# Design review: a nanobody against an RHS repeat protein

The target is an RHS repeat domain-containing protein from Pasteurellaceae, and the sequence here may cover just one domain. The site is a broad surface of strands, rich in aromatic and aliphatic side chains, with loops that carry several charged residues.

Target sequence: MQNSDNPTACTTLCTAPDGTTTEFIRNQYGLLTEVKSTVGQRQQLEQFHYDPQHRLTEALDSEQRRIQLGYDDKDRLSRFTNGRGYQWQYGYNAQHKLSRINRPN

Starting nanobody sequence: QLQLVESGGGLVQPGGSLRLSCEASGSVSNIFMTAWYRQAPGKQRELVAWILSDGDTDYADSVKGRFTISRDNAKNTVYLQMNSLRPEDTAIYYCAALQSRGGGLLPHWGKGTPVTVSS

Predicted starting complex, target first:
């Protein structure tokens, strides 16, 4: 059983001409978990969360928005909730093709 | 692996227009969402607009009515048409995408394209 710690997470750092730095932080499985932007002492963090099957379930893309994702029994996206709480639902036919979209309006 | 490359940034006068492009290359299938973000010097990165694979879109309140996001699937490119530009639209604009790869969605980011709206 692996420890839930990730002390050896891989990081890529980019520096823009204005001194802004952006770090792309991945866990031990290579999945992107954080994007950190720093200018002076100001910091912004975007976060990505995964379930035990390594599927993205939540992203925090700005101070105002958290998106959420849900999956069906065949690992297909079945639900997407945007940062304002509006939800799309997706259905699939027997050939695994998208056949229905329930939009929030 | 999916790669995103932004282009179309530059210097423009207030009231002018620019169209940004985000071209996807590599493993380009099954992109669920493409979004534009921007970050001005000294400010927080903010969402500008997104487009879903079904064509649905949304915009930040600060750009609604002035910016339009669109997609050309034949070119694997998402555009941001920016009209009535203001000095406060000056920022580095980033393209981001969520792509389906068996067992869920994965985020990807471009390196950004600078936009300056000035005298």
């Amino acid at each position: 059983m692996q420890n839930s710690d990730n002390p050896t997470a891989c990081t890529t750092l980019c520096t823009a001409p204005d001194g802004t730095t952006t770090e792309f932080i991945r866990n031990q499985y290579g999945l992107l978990t954080e994007v950190k932007s720093t200018v002076g002492q100001r910091q912004q963090l975007e976060q990505f969360h995964y379930d035990p099957q390594h599927r993205l379930t939540e992203a925090l893309d700005s101070e105002q928005r958290r998106i959420q994702l849900g999956y069906d029994d065949k690992d297909r996206l079945s639900r997407f909730t945007n940062g304002r709480g509006y939800q799309w639902q997706y259905g699939y036919n027997a050939q695994h093709k998208l056949s229905r979209i329930n939009r929030p309006n | 692996q999916l790669q995103l490359v932004e282009s179309g940034g530059g210097l423009v006068q207030p009231g002018g227009s620019l169209r940004l492009s985000c071209e996807a290359s590599g493993s380009v299938s099954n992109i669920f969402m493409t979004a534009w973000y921007r970050q001005a010097p000294g400010k927080q990165r903010e969402l500008v607009a997104w487009i879903l694979s079904d064509g649905d879109t949304d915009y930040a309140d600060s750009v609604k009515g002035r910016f339009t996001i669109s997609r050309d699937n034949a070119k694997n490119t998402v555009y941001l048409q920016m009209n009535s530009l203001r000095p406060e639209d000056t920022a580095i604009y980033y393209c981001a995408a969520l792509q389906s790869r068996g067992g869920g969605l994965l985020p990807h980011w471009g390196k950004g394209t600078p936009v300056t709206v000035s005298s």

Every binding outcome here comes from a prediction, and the structures too are computed rather than measured. Residues are numbered sequentially along each chain, without an antibody numbering scheme. Each trial swaps one or two binder residues in the running best, which at first is the starting design.

## CDR1, CDR2 and the target's aromatic patch

Trial 1 swaps binder Asp56 to Glu in CDR2. The aspartate forms a hydrogen bond with target Trp88 and a salt bridge with target Arg103. The variant is predicted to be a worse binder than the running best, and it cannot be placed reliably on the target. Since the charge is unchanged, the extra methylene may put the carboxylate out of position.

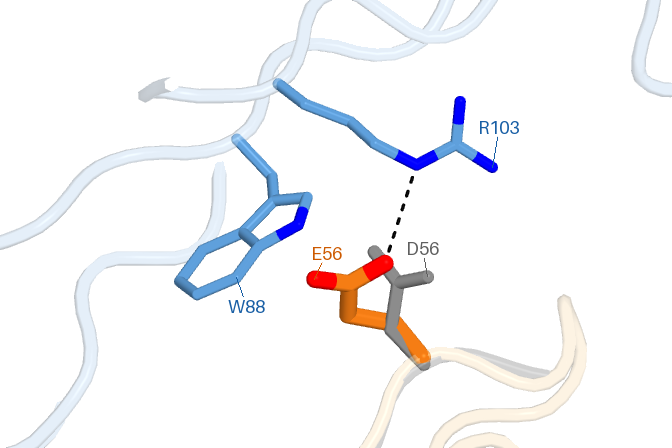
Binder Asp56 to Glu beside target Trp88 and Arg103, with the old side chain gray, the new one orange and target residues blue. Each close-up shows one of several predicted models, with close polar atoms joined by dashes; only those that persist from model to model count as bonds in the text.

Trial 2 swaps Phe32 to Arg in CDR1, where the ring rests against target Leu77, Phe80 and Tyr90. All told, the variant is expected to bind more weakly. No dependable structure emerges, but a flexible, charged side chain is probably a poor substitute for a ring in this hydrophobic patch.

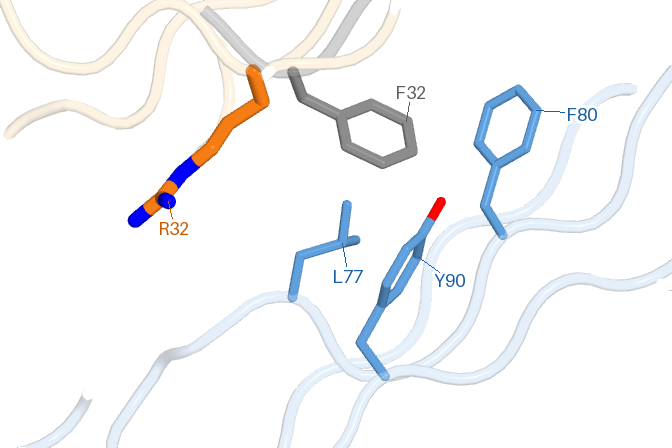
Binder Phe32 to Arg, with target Leu77, Phe80 and Tyr90.

## CDR2 and the CDR3 glycines

Trial 3 pairs Trp50 to Lys in CDR2 with Gly104 to Arg in CDR3. The tryptophan lies against target Trp88, while the glycine grazes target Arg55, Tyr71 and Asp75. Given both swaps, the binder is predicted to bind worse. Its placement is uncertain, and neither swap can be blamed alone. Lysine brings charge to an aromatic contact, and arginine may crowd the CDR3 loop.

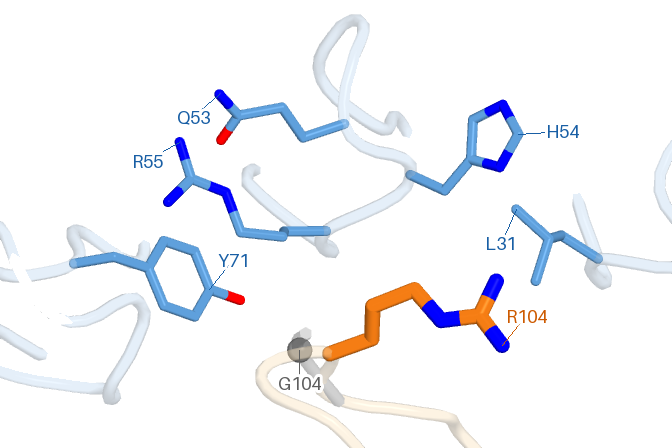
Binder Gly104 to Arg, with target Leu31, Gln53, His54, Arg55 and Tyr71.

Trial 4 combines Leu52 to Asn with Gly103 to Asp. The leucine contacts target Phe80 and Trp88, and the glycine only brushes target Arg55 and Asp75. Predicted affinity goes down, with no trustworthy model of the complex. A polar amide may suit the two rings less well than leucine, or the new carboxylate may be repelled by target Asp75.

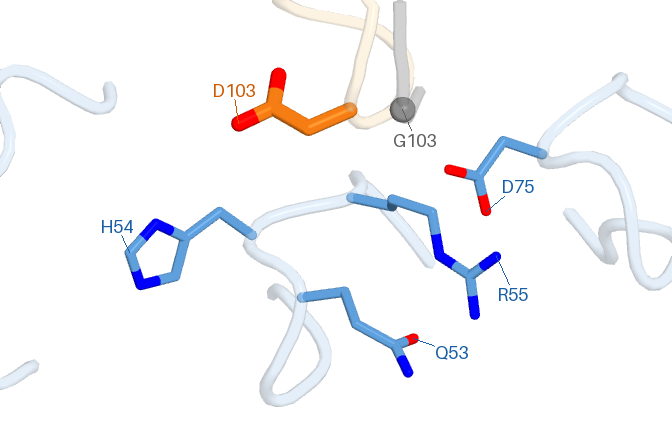
Binder Gly103 to Asp, with target Gln53, His54, Arg55 and Asp75.

Trial 5 swaps Asp54 to Arg and Gly104 to Val. The aspartate touches target Ile101 and forms a salt bridge with target Arg103, while the glycine skims target Arg55, Tyr71 and Asp75. The variant is modelled as a poorer binder than the running best, and its contacts are unresolved. Reversing the charge beside an arginine is a plausible cause, though the branched valine could also contribute.

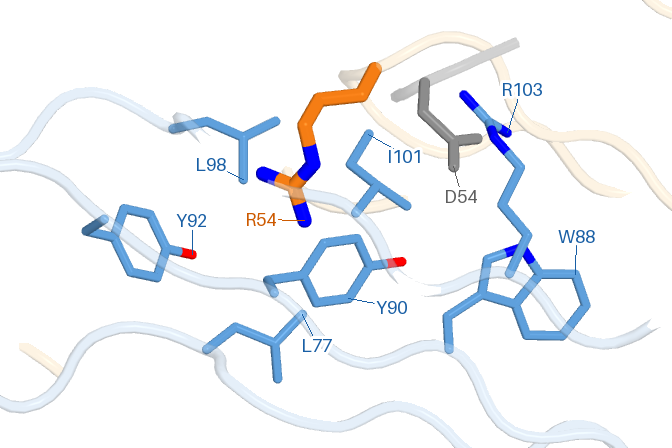
Binder Asp54 to Arg, with target residues including Trp88, Ile101 and Arg103.

Trial 6 swaps Gly104 to Asp alone, at the same light contact with target Arg55, Tyr71 and Asp75. Overall, computed binding is weaker, and the starting design remains the running best. No reliable arrangement is found. This single swap suggests that the position has little room for a side chain, or needs a backbone shape that glycine adopts easily.

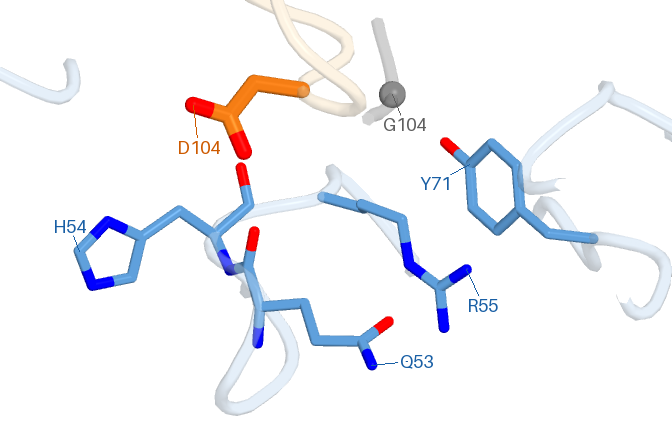
Binder Gly104 to Asp, with target Gln53, His54, Arg55 and Tyr71.

## CDR contacts around the hydrophobic strands

Trial 7 swaps Met33 to Tyr in CDR1 and Leu106 to Arg in CDR3. The methionine sits against target Phe80, and the leucine makes only glancing contact with target Leu31 and Tyr50. With these swaps, the binder is expected to bind better, and both are carried forward.

Binder Tyr33 covers target Ile67 as well as Phe80. Binder Arg106 lies along target Leu31 and hydrogen bonds to the backbone of target His54. In the framework, binder Arg45 gains a salt bridge with target Glu46 and a backbone hydrogen bond with target Ser62. The ring probably fills more of the hydrophobic surface, while arginine offers both a nonpolar stem and a polar tip. This trial cannot divide the credit.

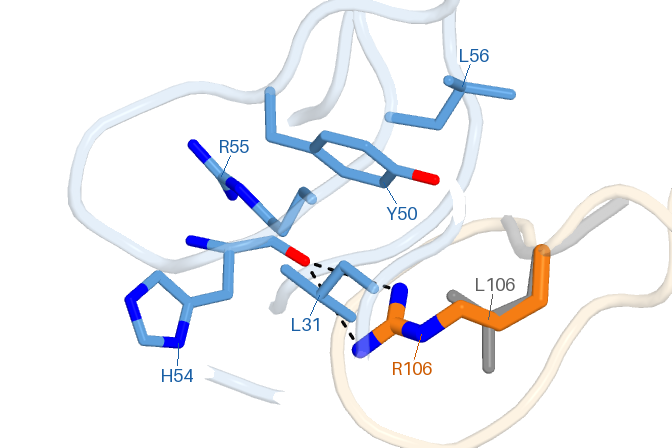
Binder Leu106 to Arg, with target Leu31, Tyr50, His54, Arg55 and Leu56.

Trial 8 swaps Ser53 to Ile in CDR2, where the serine has no consistent contact with the target. Predicted affinity goes up, and this variant becomes the running best. The isoleucine just reaches target Tyr90 and Leu98, and binder Gln39 gains a hydrogen bond to target Ser37. Binder Phe32 loses contact with target Phe80, as does binder Ile92 with target Asp18. Extra hydrophobic cover may help, but these mixed changes do not clearly explain the gain.

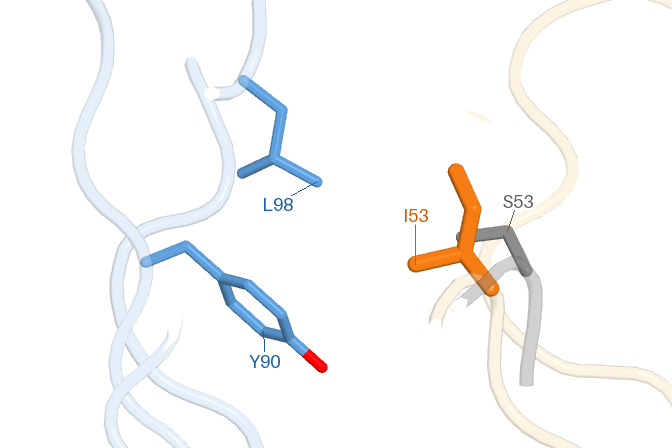
Binder Ser53 to Ile, with target Tyr90 and Leu98.

## CDR3 and CDR1 side chains

Trial 9 swaps Gly104 to Val and Leu105 to Phe. The glycine lightly touches target Arg55, Tyr71 and Asp75. The leucine nestles against target Leu69 and Leu77 and makes a backbone hydrogen bond to target Tyr71. The variant is predicted to be a far worse binder than the running best, and it has no settled position. Two adjacent, bulkier residues may keep the loop from seating, although their effects cannot be separated.

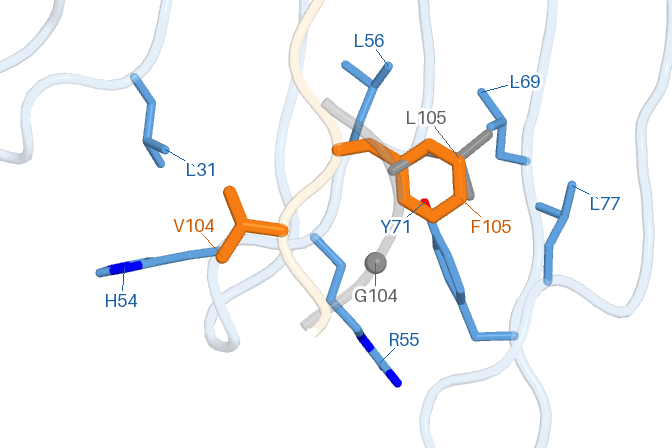
Binder Leu105 to Phe and Gly104 to Val, with target residues including Leu56, Leu69, Tyr71 and Leu77.

Trial 10 swaps Arg106 to Leu, the starting residue. The arginine contacts target Leu31 and hydrogen bonds to the target His54 backbone. All told, the variant binds more weakly in the prediction. Leucine only grazes target Leu31 and Tyr50, and binder Arg45 loses its packing against target Glu46, though binder Ile53 settles against target Tyr90. This isolates a contribution from binder Arg106, probably through its reach and hydrogen bond.

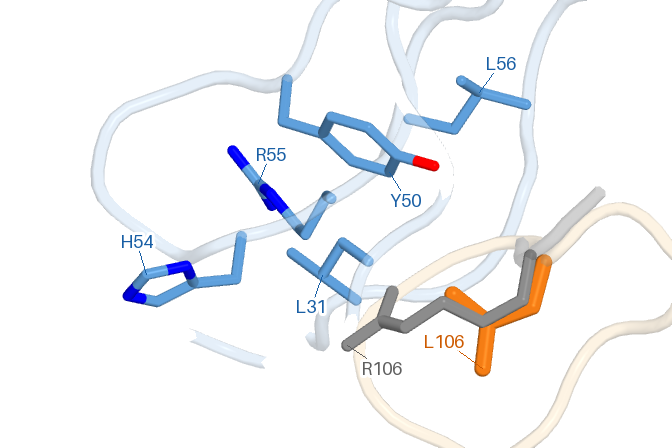
Binder Arg106 to Leu, with target Leu31, Tyr50, His54, Arg55 and Leu56.

Trial 11 swaps Tyr33 to Phe, removing the hydroxyl from the ring that covers target Ile67 and Phe80. Given this swap, the binder is expected to bind far worse. The complex cannot be modelled with confidence. The hydroxyl appears to matter, but it has no identified hydrogen bond to the target, so the contacts do not explain the loss.

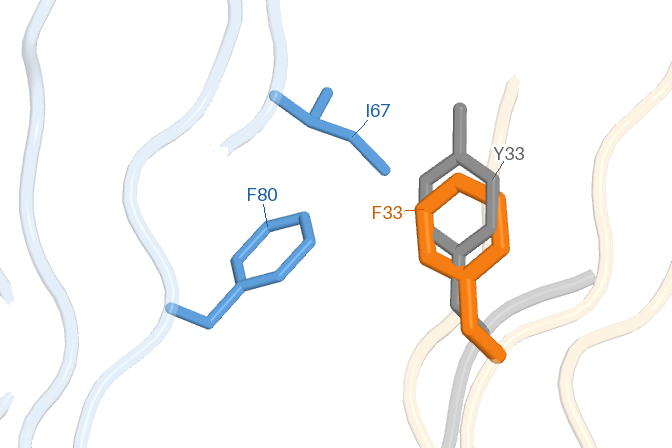
Binder Tyr33 to Phe, with target Ile67 and Phe80.

Trial 12 swaps Arg106 to Phe, again replacing the side chain that meets target Leu31 and the target His54 backbone. Predicted affinity drops sharply, and the binding geometry is uncertain. Like leucine, phenylalanine cannot supply the hydrogen bond, and its rigid ring may also fit poorly.

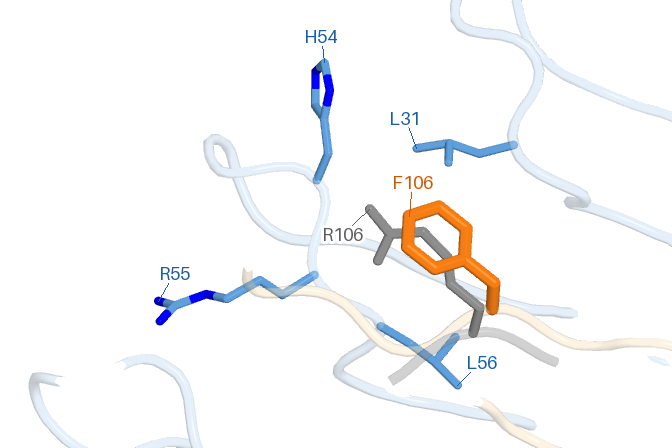
Binder Arg106 to Phe, with target Leu31, His54, Arg55 and Leu56.

## The acidic side of CDR2

Trial 13 swaps Asp58 to Ala. The aspartate forms a salt bridge with target Arg84. The variant is computed to be a much worse binder than the running best, with no reliable placement. The charge pair is probably important, perhaps more so because binder Lys64 puts another positive charge near that arginine.

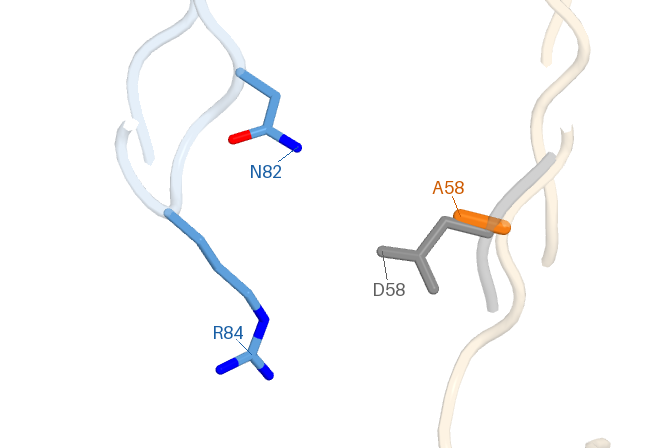
Binder Asp58 to Ala, with target Asn82 and Arg84.

Trial 14 combines Tyr33 to Met with Asp56 to Ser. The tyrosine contacts target Ile67 and Phe80. The aspartate lies against target Trp88, hydrogen bonds to it and pairs with target Arg103. On balance, modelled binding is weaker. Methionine keeps only the target Phe80 contact, which binder Phe32 also regains. Serine preserves both interactions with target Trp88 but lacks the salt bridge. Reduced hydrophobic cover, the missing charge pair or both could be responsible.

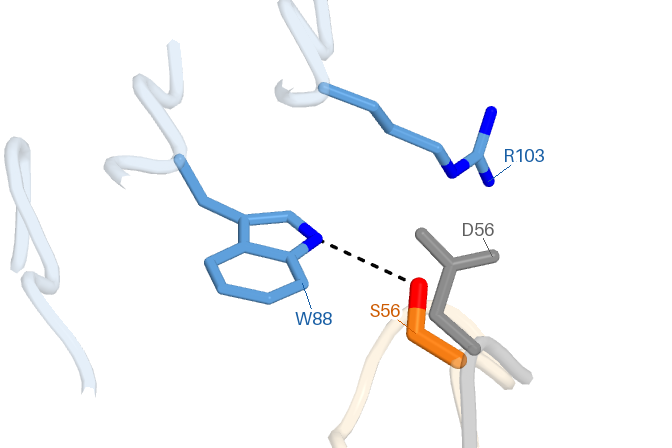
Binder Asp56 to Ser, with target Trp88 and Arg103.

## The CDR3 loop and the base of CDR2

Trial 15 swaps Leu105 to Trp. The leucine fits against target Leu69 and Leu77, with a backbone hydrogen bond to target Tyr71. With tryptophan there, the binder is predicted to bind far worse. No dependable structure results, but together with the phenylalanine variant, this suggests a space too tight for an aromatic ring.

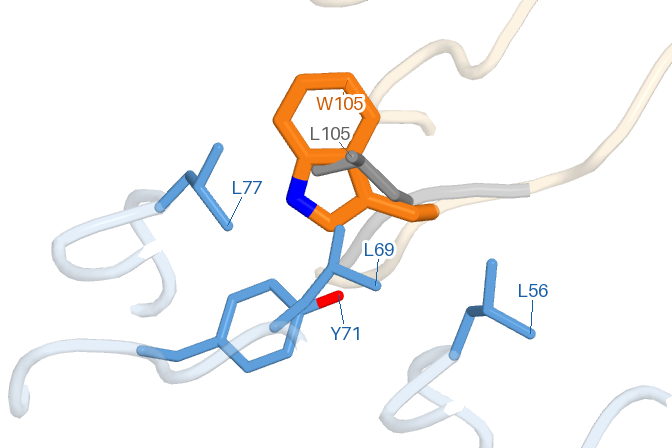
Binder Leu105 to Trp, with target Leu56, Leu69, Tyr71 and Leu77.

Trial 16 swaps Trp50 to Thr and Gly103 to Ala. In the running best, the tryptophan leans on target Asn82 and Trp88, while the glycine brushes target His54, Arg55 and Asp75. Predicted affinity rises sharply, and both swaps are carried forward.

Binder Thr50 makes no lasting target contact. Binder Ala103 rests against target Asp75, and binder Gly104 gains a backbone-to-backbone hydrogen bond with that same residue. Binder Asp56 loses its hydrogen bond to target Trp88. Alanine may steady CDR3 in a shape that allows the new bond, and removing the bulky tryptophan may let CDR2 settle differently. Neither swap is tested alone.

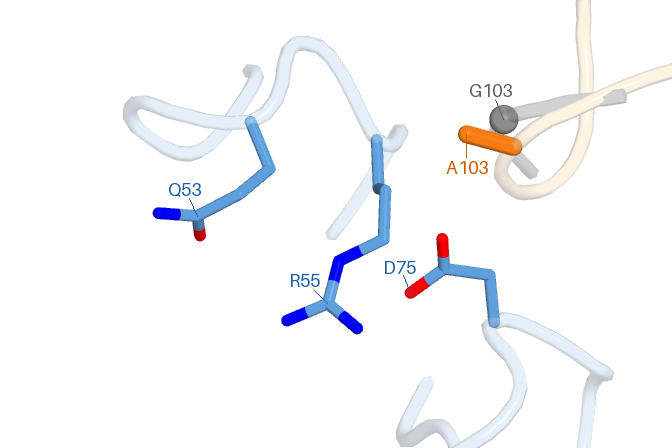
Binder Gly103 to Ala, with target Gln53, Arg55 and Asp75.

Trial 17 swaps Gly104 to Pro, at the residue now hydrogen bonded to the backbone of target Asp75. The variant is predicted to be a far worse binder than the running best. Proline contacts target Tyr50 and Leu56, but the backbone bond is gone. Binder Ala103 also loses its contact with target Asp75, and binder Leu105 its hydrogen bond to target Tyr71. Proline has no amide hydrogen and restricts the backbone, so it probably forces the loop out of register.

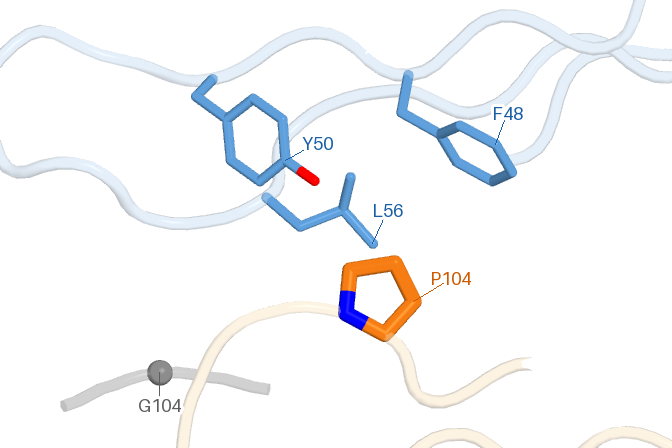
Binder Gly104 to Pro, with the old binder laid onto the new pose beside target Phe48, Tyr50 and Leu56.

## The whole interface

The best design overall is the trial 16 variant, predicted to bind far better than the start. It carries Met33 to Tyr, Trp50 to Thr, Ser53 to Ile, Gly103 to Ala and Leu106 to Arg.

Final nanobody sequence: QLQLVESGGGLVQPGGSLRLSCEASGSVSNIFYTAWYRQAPGKQRELVATILIDGDTDYADSVKGRFTISRDNAKNTVYLQMNSLRPEDTAIYYCAALQSRGAGLRPHWGKGTPVTVSS

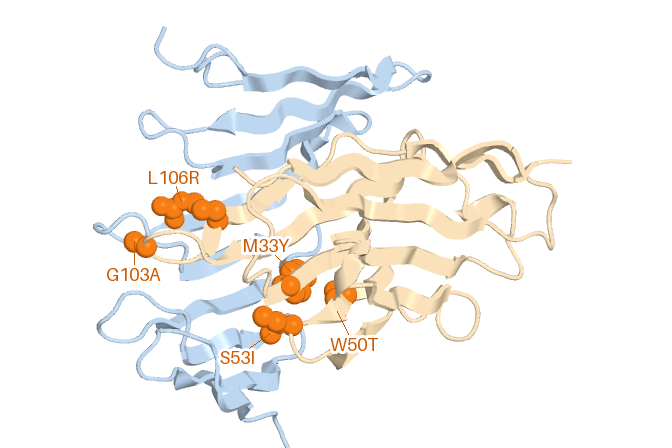
The whole final complex, with the target pale blue, the binder pale orange and the side chains that differ from the start as orange spheres.

The predictions favor a binder that covers the target's hydrophobic strands with closely fitted side chains. Binder Phe32, Tyr33 and Leu52 cover the patch around target Phe80, Trp88 and Tyr90, with binder Ile53 at its edge. Binder Leu105 meets target Leu69 and Leu77. Binder Gln44, Arg45, Pro107 and Trp109 extend the modelled interface, though no trial tests them.

At the target's loops, the predictions favor polar partners: binder Asp54 opposite target Arg103, binder Asp58 opposite target Arg84, and binder Arg106 reaching the target His54 backbone. They prefer aspartate to glutamate at binder position 56. They also favor binder Thr50 and Ala103 as a pair, with Gly104 free to bond to the target Asp75 backbone.

The binder swaps to avoid, on these predictions, are any replacement of Gly104, aromatic rings at 105, hydrophobic substitutes for Arg106, arginine at 32, and removal of the Tyr33 hydroxyl or the Asp58 charge. Reversing the charge at 54 or making 52 polar also looks unfavorable, although that evidence comes only from paired swaps.